Researcher: The target is an SRPBCC domain-containing protein from Actinomycetes: MPVISSTRDPEARSLTIVCEFAAPVERIWQLWEDPRQLEKWWCPEPFPATFETHDLTPGGTSSYYSTGPAGEFQRAWWATTAVDRPHRIEFDGGLADNDTKAPDPDGSMHGVVTFESVELGGRPATRLTAVTVFDSVPYLEKMLAMGHEEGSKMALNQIDGLLAEVLA

The starting binder is this nanobody: DVQLVESGGGLVQAGGSLRLSCAASGFTFSNSAMYWGRQAPGKGREWVSGINNDGGIIYYADSVKGRFTISRDNAKNTLYLQMNNLKPEDTALYYCARVVLARNGFTYWGQGTQVTVSS

A model of the two together, with the target as the first chain:
Amino acid sequence: MPVISSTRDPEARSLTIVCEFAAPVERIWQLWEDPRQLEKWWCPEPFPATFETHDLTPGGTSSYYSTGPAGEFQRAWWATTAVDRPHRIEFDGGLADNDTKAPDPDGSMHGVVTFESVELGGRPATRLTAVTVFDSVPYLEKMLAMGHEEGSKMALNQIDGLLAEVLA
Amino acid sequence: DVQLVESGGGLVQAGGSLRLSCAASGFTFSNSAMYWGRQAPGKGREWVSGINNDGGIIYYADSVKGRFTISRDNAKNTLYLQMNNLKPEDTALYYCARVVLARNGFTYWGQGTQVTVSS
């Protein structure tokens, strides 16, 4: 399982997830940069994501939705605030109105994702750290009660399957 | 507060049947899609079945199609999973879930009910 830890810090309104992947940082970065790869893991099966736009540059925006086999549909957004390719992404994000695409007024979250080159068994590997800071304690509590931590871990754990696939 | 309480698990021989129940409270059950998931020892959670708010759309994982039946009783706020022709590989802790989508593909998992299928 690529996820090796997850830690809540209610005083900081934060969730930190640490992963290790048996692949170099350049490969892991592609999974975040390329919307056709990102949507294969961003939401856990069987709730695939579809990215309508994905501009991973400072000031860039991303728009996506997820669907479920029982007819579920939910829009969401990113707003990228900083990029240091291939080591760091900062972005804001949240849920969006399904009809208007407007950001959910209940709150948003700020994500910082770092990609550190490491070795695993003498081979190039990546330690990924994802820190999410929620706008308020009530919003943190809402999102955690909605399963945000568990869903994030399941999504990140899908990446190993993509790393094992032969290039199409 | 959302609560999901699973019951009906137990030890059963291969080929046997069990019926799981999930009592739901703290949200409008009749407006929510509901799912069953499971976690085998040493493995990640996987989805088993899902049902939309009125039962008109139903999902099954390939591994359980034809053997498991999901249903719901909105008057009793209860979700069910009828499991027939059980196999040792069905051994797992079974959870019901209310799912909220986007990257947060889950809302809540209950504490789960253990199903153990002996060969």
């Amino acid at each position: 399982m690529p996820v090796i830890s997850s830690t809540r810090d209610p005083e900081a309104r934060s969730l930190t997830i640490v992963c290790e992947f048996a692949a170099p940082v350049e490969r892991i970065w592609q999974l975040w940069e390329d919307p056709r790869q990102l949507e294969k893991w961003w939401c856990p099966e069987p709730f695939p994501a579809t990215f309508e736009t994905h501009d991973l540059t400072p000031g860039g925006t991303s728009s996506y939705y997820s669907t479920g086999p029982a007819g579920e549909f939910q829009r969401a957004w990113w707003a990228t605030t900083a990029v240091d390719r291939p080591h760091r992404i900062e972005f804001d994000g949240g849920l969006a109105d399904n009809d208007t695409k407007a950001p959910d007024p209940d709150g948003s979250m700020h994500g910082v994702v770092t990609f550190e080159s490491v070795e695993l068994g003498g081979r190039p590997a990546t330690r990924l750290t994802a820190v999410t800071v929620f706008d308020s304690v009530p919003y943190l509590e809402k999102m955690l009660a909605m399963g945000h931590e568990e869903g994030s871990k399941m999504a990140l754990n899908q990446i190993d399957g993509l790393l094992a696939e032969v290039l199409a | 507060d959302v609560q999901l309480v699973e019951s009906g698990g137990g030890l059963v021989q291969a080929g046997g049947s069990l019926r799981l129940s999930c009592a739901a409270s703290g949200f409008t059950f009749s407006n929510s899609a509901m799912y069953w998931g499971r976690q085998a020892p040493g493995k990640g959670r996987e989805w088993v079945s899902g049902i939309n708010n009125d039962g008109g759309i139903i999902y099954y994982a390939d591994s359980v199609k034809g053997r498991f039946t999901i249903s719901r009783d909105n008057a009793k706020n209860t979700l069910y999973l009828q499991m027939n022709n059980l196999k040792p590989e069905d051994t797992a802790l079974y959870y019901c879930a209310r799912v909220v989508l986007a990257r947060n593909g889950f809302t809540y998992w209950g504490q789960g009910t253990q199903v153990t299928v002996s060969s």

Modeller: None of these binders has been made or tested; structures and outcomes alike are computed.

Researcher: The first candidate is I51D in the binder's CDR2, numbering sequentially along the chain. The starting design has no reliable pose, so I51's contacts are unknown. Could I51D cost the binder some of its predicted grip?

Modeller: Yes, the predicted grip loosens. There is still no reliable pose to explain why, and I51 stays.

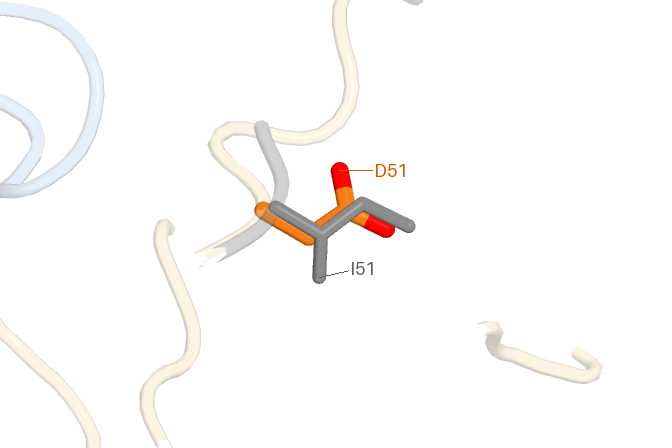
I51D, with the old binder overlaid on the new pose; old side chains are gray, new ones orange and target residues blue, though none is close enough to draw here. Each close-up shows one of several predicted models, with close polar atoms joined by dashes; the text goes by what most predictions agree on, which may be fewer bonds.

Researcher: Y59W+R103G+N104H changes CDR2 and CDR3, again with no known contacts beforehand. Does it reduce the computed affinity?

Modeller: No, it raises the computed affinity, giving the best design so far and a credible pose. W59 rests on target P46 and P69. G103 grazes target C43, Y64, S66 and L95. H104 hydrogen-bonds to the backbone of target W42 and contacts W42, G151 and S152. Removing the long, charged arginine may let CDR3 settle in, but no swap is isolated.

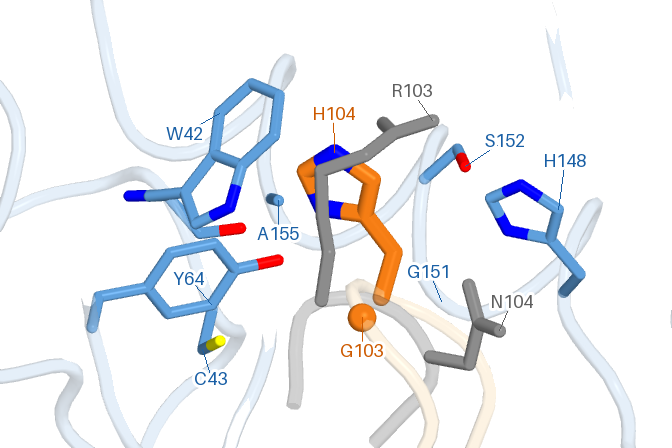
N104H and R103G with target W42, Y64, G151 and S152.

Researcher: V99, in CDR3, lies against target F47. Does V99L make this a weaker binder in the model?

Modeller: Yes, it is modelled as far weaker, with no dependable pose. Leucine is also hydrophobic but reaches farther, which suggests that space beside target F47 is tight. V99 stays.

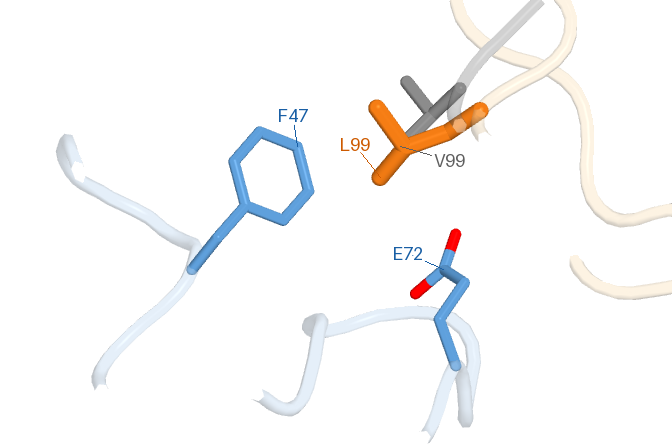
V99L with target F47 and E72.

Researcher: Binder Y35, in CDR1, touches target F47, P69, A70 and E72, hydrogen-bonding to E72 and the A70 backbone. Binder I57 touches target A70. Binder F106 meets target P44, F47 and G151 and shares a backbone hydrogen bond with M146. Is Y35H+I57W+F106L expected to increase affinity?

Modeller: No; a large decrease is expected, and the candidate is dropped. Its pose is uncertain. Shrinking Y35 and F106 may uncover target F47, though the bulky tryptophan could also interfere.

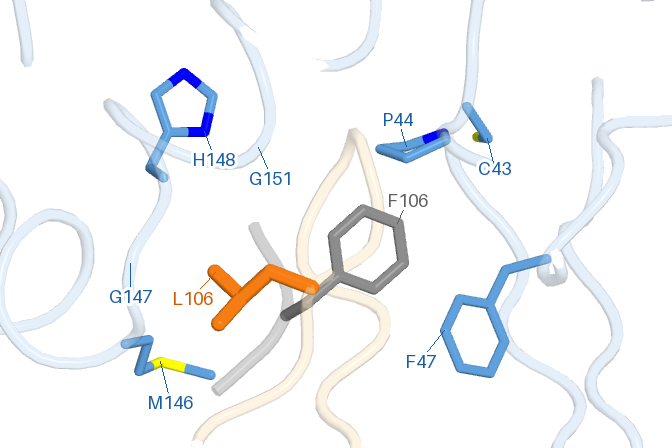
F106L with target P44, F47, M146 and G151.

Researcher: A33Y+Y35A+T107Q replaces that same tyrosine, plus A33, which touches target E72, and T107, which bonds backbone to backbone with target M146. Could it cost some predicted grip?

Modeller: Yes, the predicted grip loosens and no clear pose remains, so it is set aside. Alanine cannot supply Y35's ring or hydroxyl, a plausible cause, although Y33 might also crowd target E72.

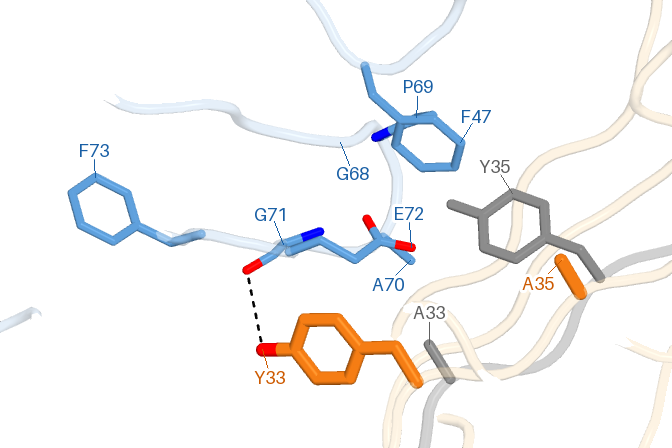
Y35A and A33Y with target F47, P69, A70 and E72.

Researcher: In CDR3, A102 touches target L95, G103 only grazes the target, G105 skims target M146, G147 and H148, and F106 covers target P44, F47 and G151. Does A102N+G103I+G105A+F106Y reduce the computed affinity?

Modeller: No, computed affinity rises, and these swaps carry forward. N102 hydrogen-bonds to the backbone of target M146. I103 nestles against target G94, L95, M109 and H148, while its backbone bonds to W42 and Y64. A105 takes over target P44 and F47, and Y106 lies along target G147, E150, G151 and M154. Binder W59 loses target P46. Isoleucine probably fills a largely nonpolar hollow that glycine leaves empty, but the credit belongs to the group.

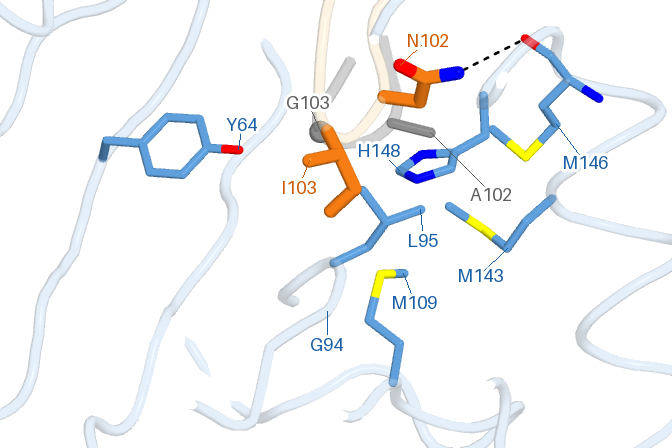
G103I and A102N with target Y64, L95, M109, M146 and H148.

Researcher: Binder I51 grazes target A70, and binder L101 contacts target F47, S66, T67, E72, F73 and Q74. I103 occupies that hollow, and H104 bonds to target W42. Does I51T+L101F+I103G+H104D make a weaker binder in the model?

Modeller: Yes, it is modelled as weaker and is not kept. The pose shifts: F101 retains only target Q74, and G103 and D104 make no lasting contact. Binder R45 gains target E150 and M154, and W59 regains target P46, apparently too little to replace the CDR3 contacts.

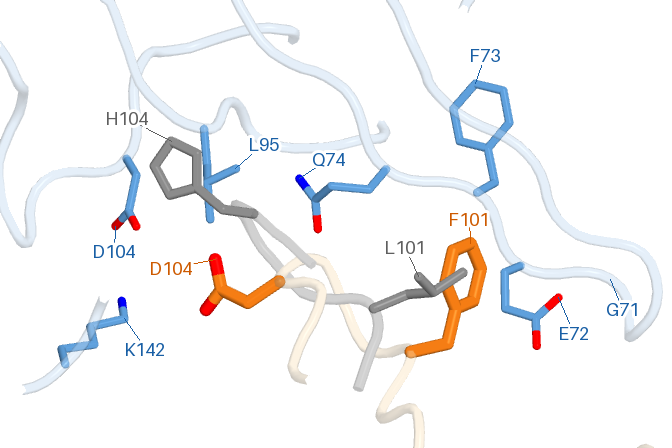
L101F and H104D, with the old binder overlaid on the new pose, alongside target E72, F73, Q74 and L95.

Researcher: Binder T107 now has no stable contact with the target. Is T107I expected to increase affinity?

Modeller: Yes, an increase is expected, making this the best design so far. I107 reaches target P44 and F47. It keeps threonine's branched shape but is larger and nonpolar, which likely suits those rings.

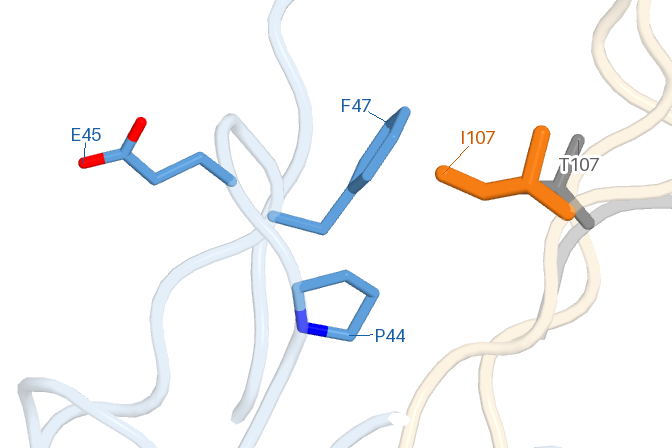
T107I with target P44, E45 and F47.

Researcher: Binder V99 still sits against target F47. Could V99Y cost some predicted grip?

Modeller: Yes, the predicted grip loosens sharply and the pose becomes unreliable, so valine stays. Both leucine and tyrosine fare badly here, pointing to a size limit.

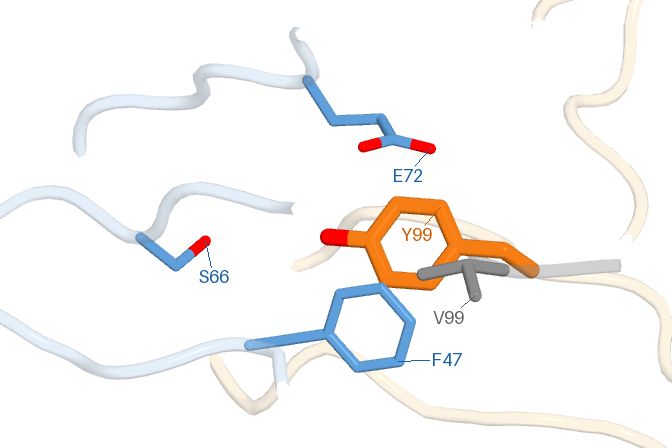
V99Y with target F47, S66 and E72.

Researcher: W59 touches target P69, V100 target M146, and I107 target P44 and F47. Does W59Y+V100I+I107V reduce the computed affinity?

Modeller: Yes, computed affinity falls, and the candidate is dropped. Y59 and I100 keep the same partners, but the shorter V107 loses target P44. That may explain the decline, though the other swaps could contribute.

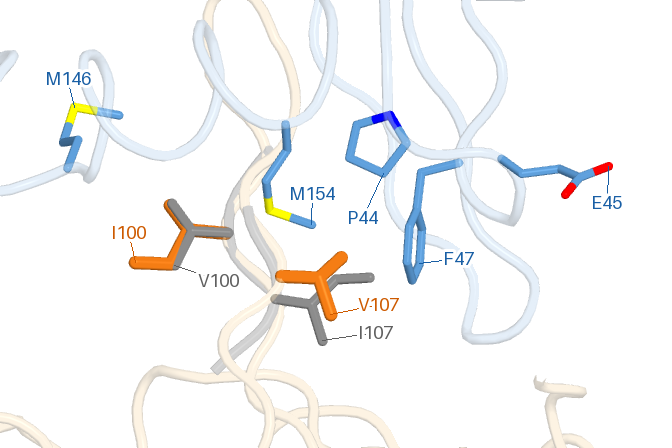
I107V and V100I with target P44, F47, M146 and M154.

Researcher: N31S+I58T+V100I repeats the swap beside target M146 and changes binder N31 and I58, neither of which consistently touches the target. Does it make a weaker binder in the model?

Modeller: No, a stronger one is predicted, and all three swaps are kept. S31 and T58 make no lasting contact, I100 still meets target M146, and binder I57 loses target G71. The contacts do not explain the gain.

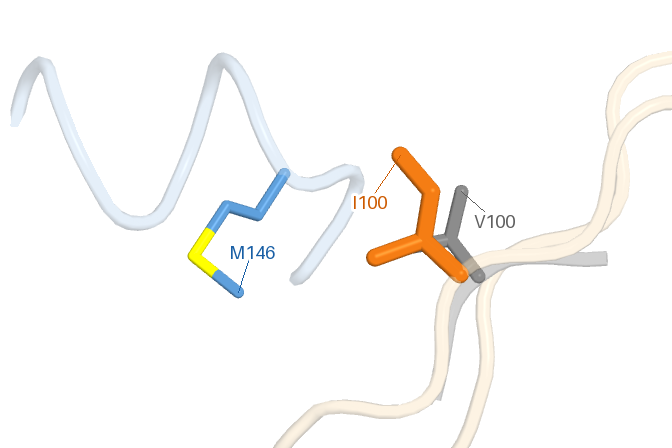
V100I with target M146.

Researcher: Binder Y106 now lies against target M146, G147 and E150. Is Y106S expected to increase affinity?

Modeller: No; essentially no change is expected, so the best design so far stands. S106 touches target G147 and hydrogen-bonds to the backbones of G147 and G151. Those bonds may offset the lost ring contacts.

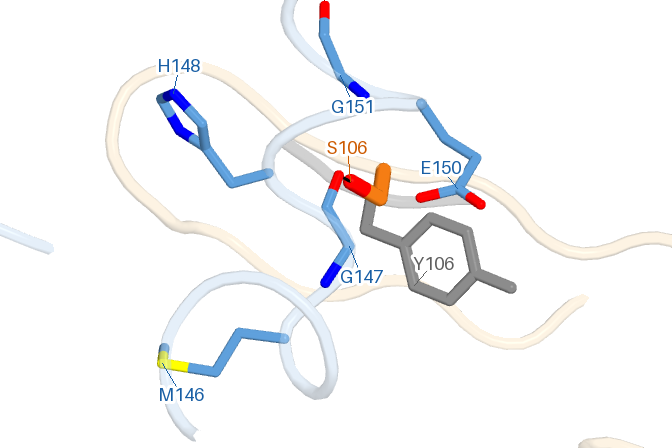
Y106S with target M146, G147, E150 and G151.

Researcher: A33 touches target E72, I51 grazes target A70, and A105 rests on target P44. Could A33S+I51L+A105E cost some predicted grip?

Modeller: Yes, the predicted grip loosens greatly, and it is discarded. S33 gains a hydrogen bond to target E72, and L51 still grazes target A70. E105 contacts target P44 and F47 and bonds to S66. However, binder W47 and L101 both lose target F47, and L101 also loses target S66. A charge pushed into this nonpolar patch may cost more than the new bonds repay, though A105E is not isolated.

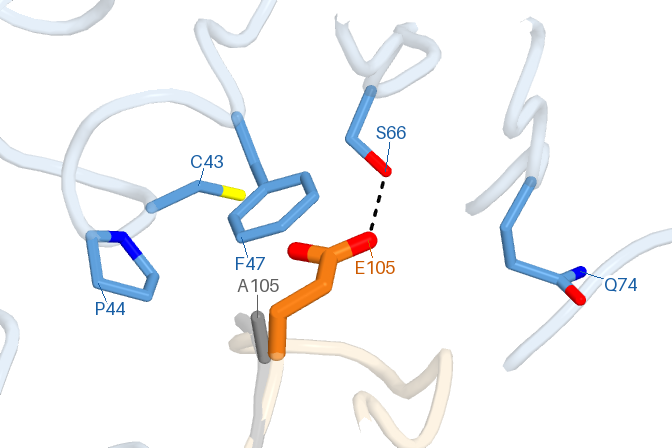
A105E with target P44, F47 and S66.

Researcher: Binder Y35 contacts target F47, P69 and E72, bonding to E72 and the A70 backbone. Does Y35Q alone reduce the computed affinity?

Modeller: Yes, computed affinity drops steeply, with no trustworthy pose, so Y35 stays. Glutamine can form hydrogen bonds too, so tyrosine's rigid ring probably matters, both for covering the surface and for aiming its hydroxyl.

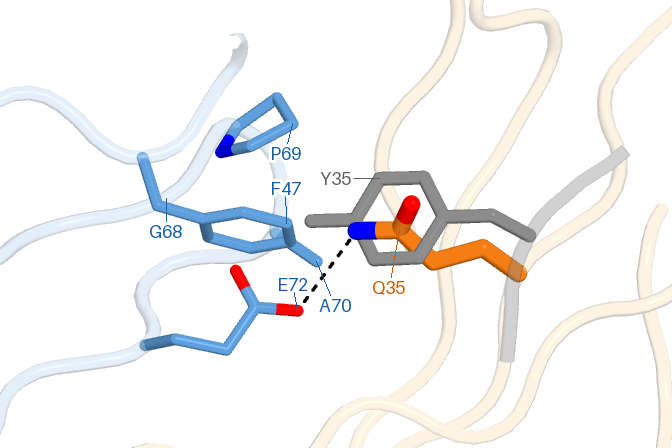
Y35Q with target F47, P69, A70 and E72.

Researcher: Y35I+L101F+Y106I replaces that tyrosine, along with L101, beside target F47 and the strands bearing S66 and Q74, and Y106, beside target M146, G147 and E150. Does it make a weaker binder in the model?

Modeller: Yes, it is modelled as far weaker, cannot be placed reliably, and is dropped. Losing Y35 could be enough, so this says little about the other swaps.

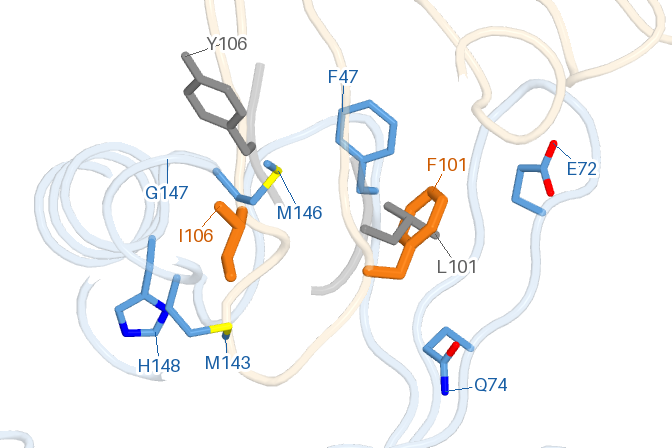
L101F and Y106I with target F47, E72, Q74, M146 and G147.

Researcher: Y35 bonds to target A70 and E72, I51 grazes target A70, N102 bonds to target M146's backbone, and A105 touches target P44. Is Y35V+I51W+N102R+A105S expected to increase affinity?

Modeller: No; a large decrease is expected, with no settled pose, and nothing carries forward. The missing tyrosine is again a likely cause, though added bulk at binder positions 51 and 102 may contribute.

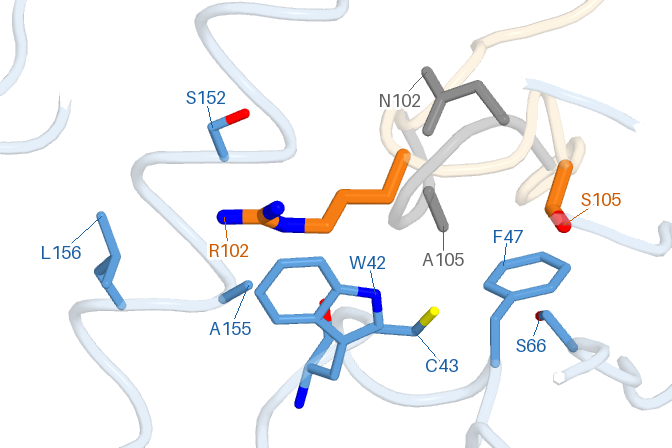
N102R and A105S with target W42, C43, F47 and S66.

Researcher: Binder Y106 still contacts target M146, G147 and E150. Could Y106T cost some predicted grip?

Modeller: No, the predicted grip tightens, and the swap is kept. Like serine, T106 touches target G147 and bonds to the G147 and G151 backbones, but it also retains E150. Binder I103 gains target M143, and A105 gains target C43. Glycines leave the target's backbone accessible to a small hydroxyl side chain, and threonine's extra methyl probably fits more snugly.

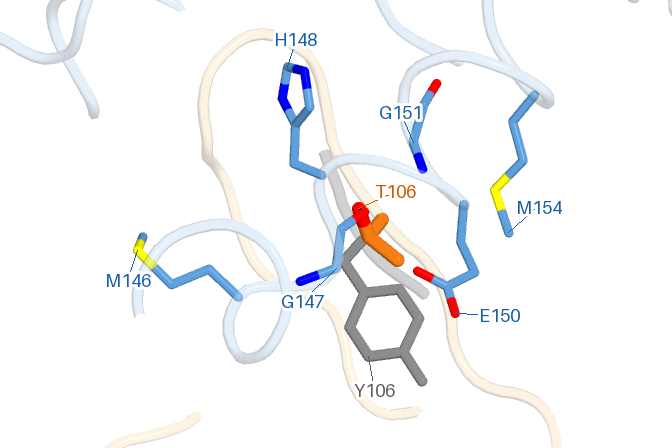
Y106T with target G147, E150, G151 and M154.

Researcher: Which design is best overall?

Modeller: That one, carrying N31S+I58T+Y59W+V100I+A102N+R103I+N104H+G105A+F106T+T107I. It has a confidently modelled interface and is predicted to bind far better than the start. Its sequence is: DVQLVESGGGLVQAGGSLRLSCAASGFTFSSSAMYWGRQAPGKGREWVSGINNDGGITWYADSVKGRFTISRDNAKNTLYLQMNNLKPEDTALYYCARVILNIHATIYWGQGTQVTVSS

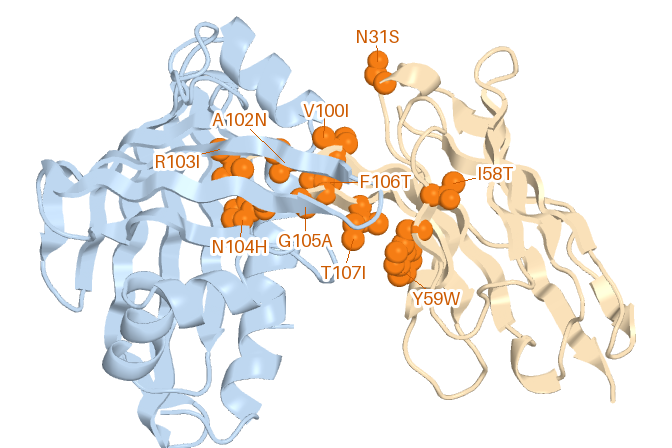
The whole final complex, with the target pale blue, the binder pale orange and side chains that differ from the start as orange spheres.

Researcher: What does this target want from a binder?

Modeller: The predictions favor a closely fitted CDR3, supported by Y35, whose ring and hydroxyl engage target F47, P69, A70 and E72. Binder W47 and W59 add aromatic contacts nearby.

Around target P44 and F47, they favor nonpolar side chains of the appropriate size: compact V99 and A105, larger L101 and I107. Hydrophobic I103 suits the hollow by target L95 and M109. Polar groups fit where they can reach the target's backbone: N102 at target M146, H104 at target W42, and T106 at target G147 and G151. Single swaps support the choices at binder positions 35, 99, 106 and 107; the rest are inferred from contacts and combined swaps.

The predictions argue against replacing Y35 or enlarging V99 and, less certainly, against a charge at 105 or giving up the contacts of L101, I103 and H104.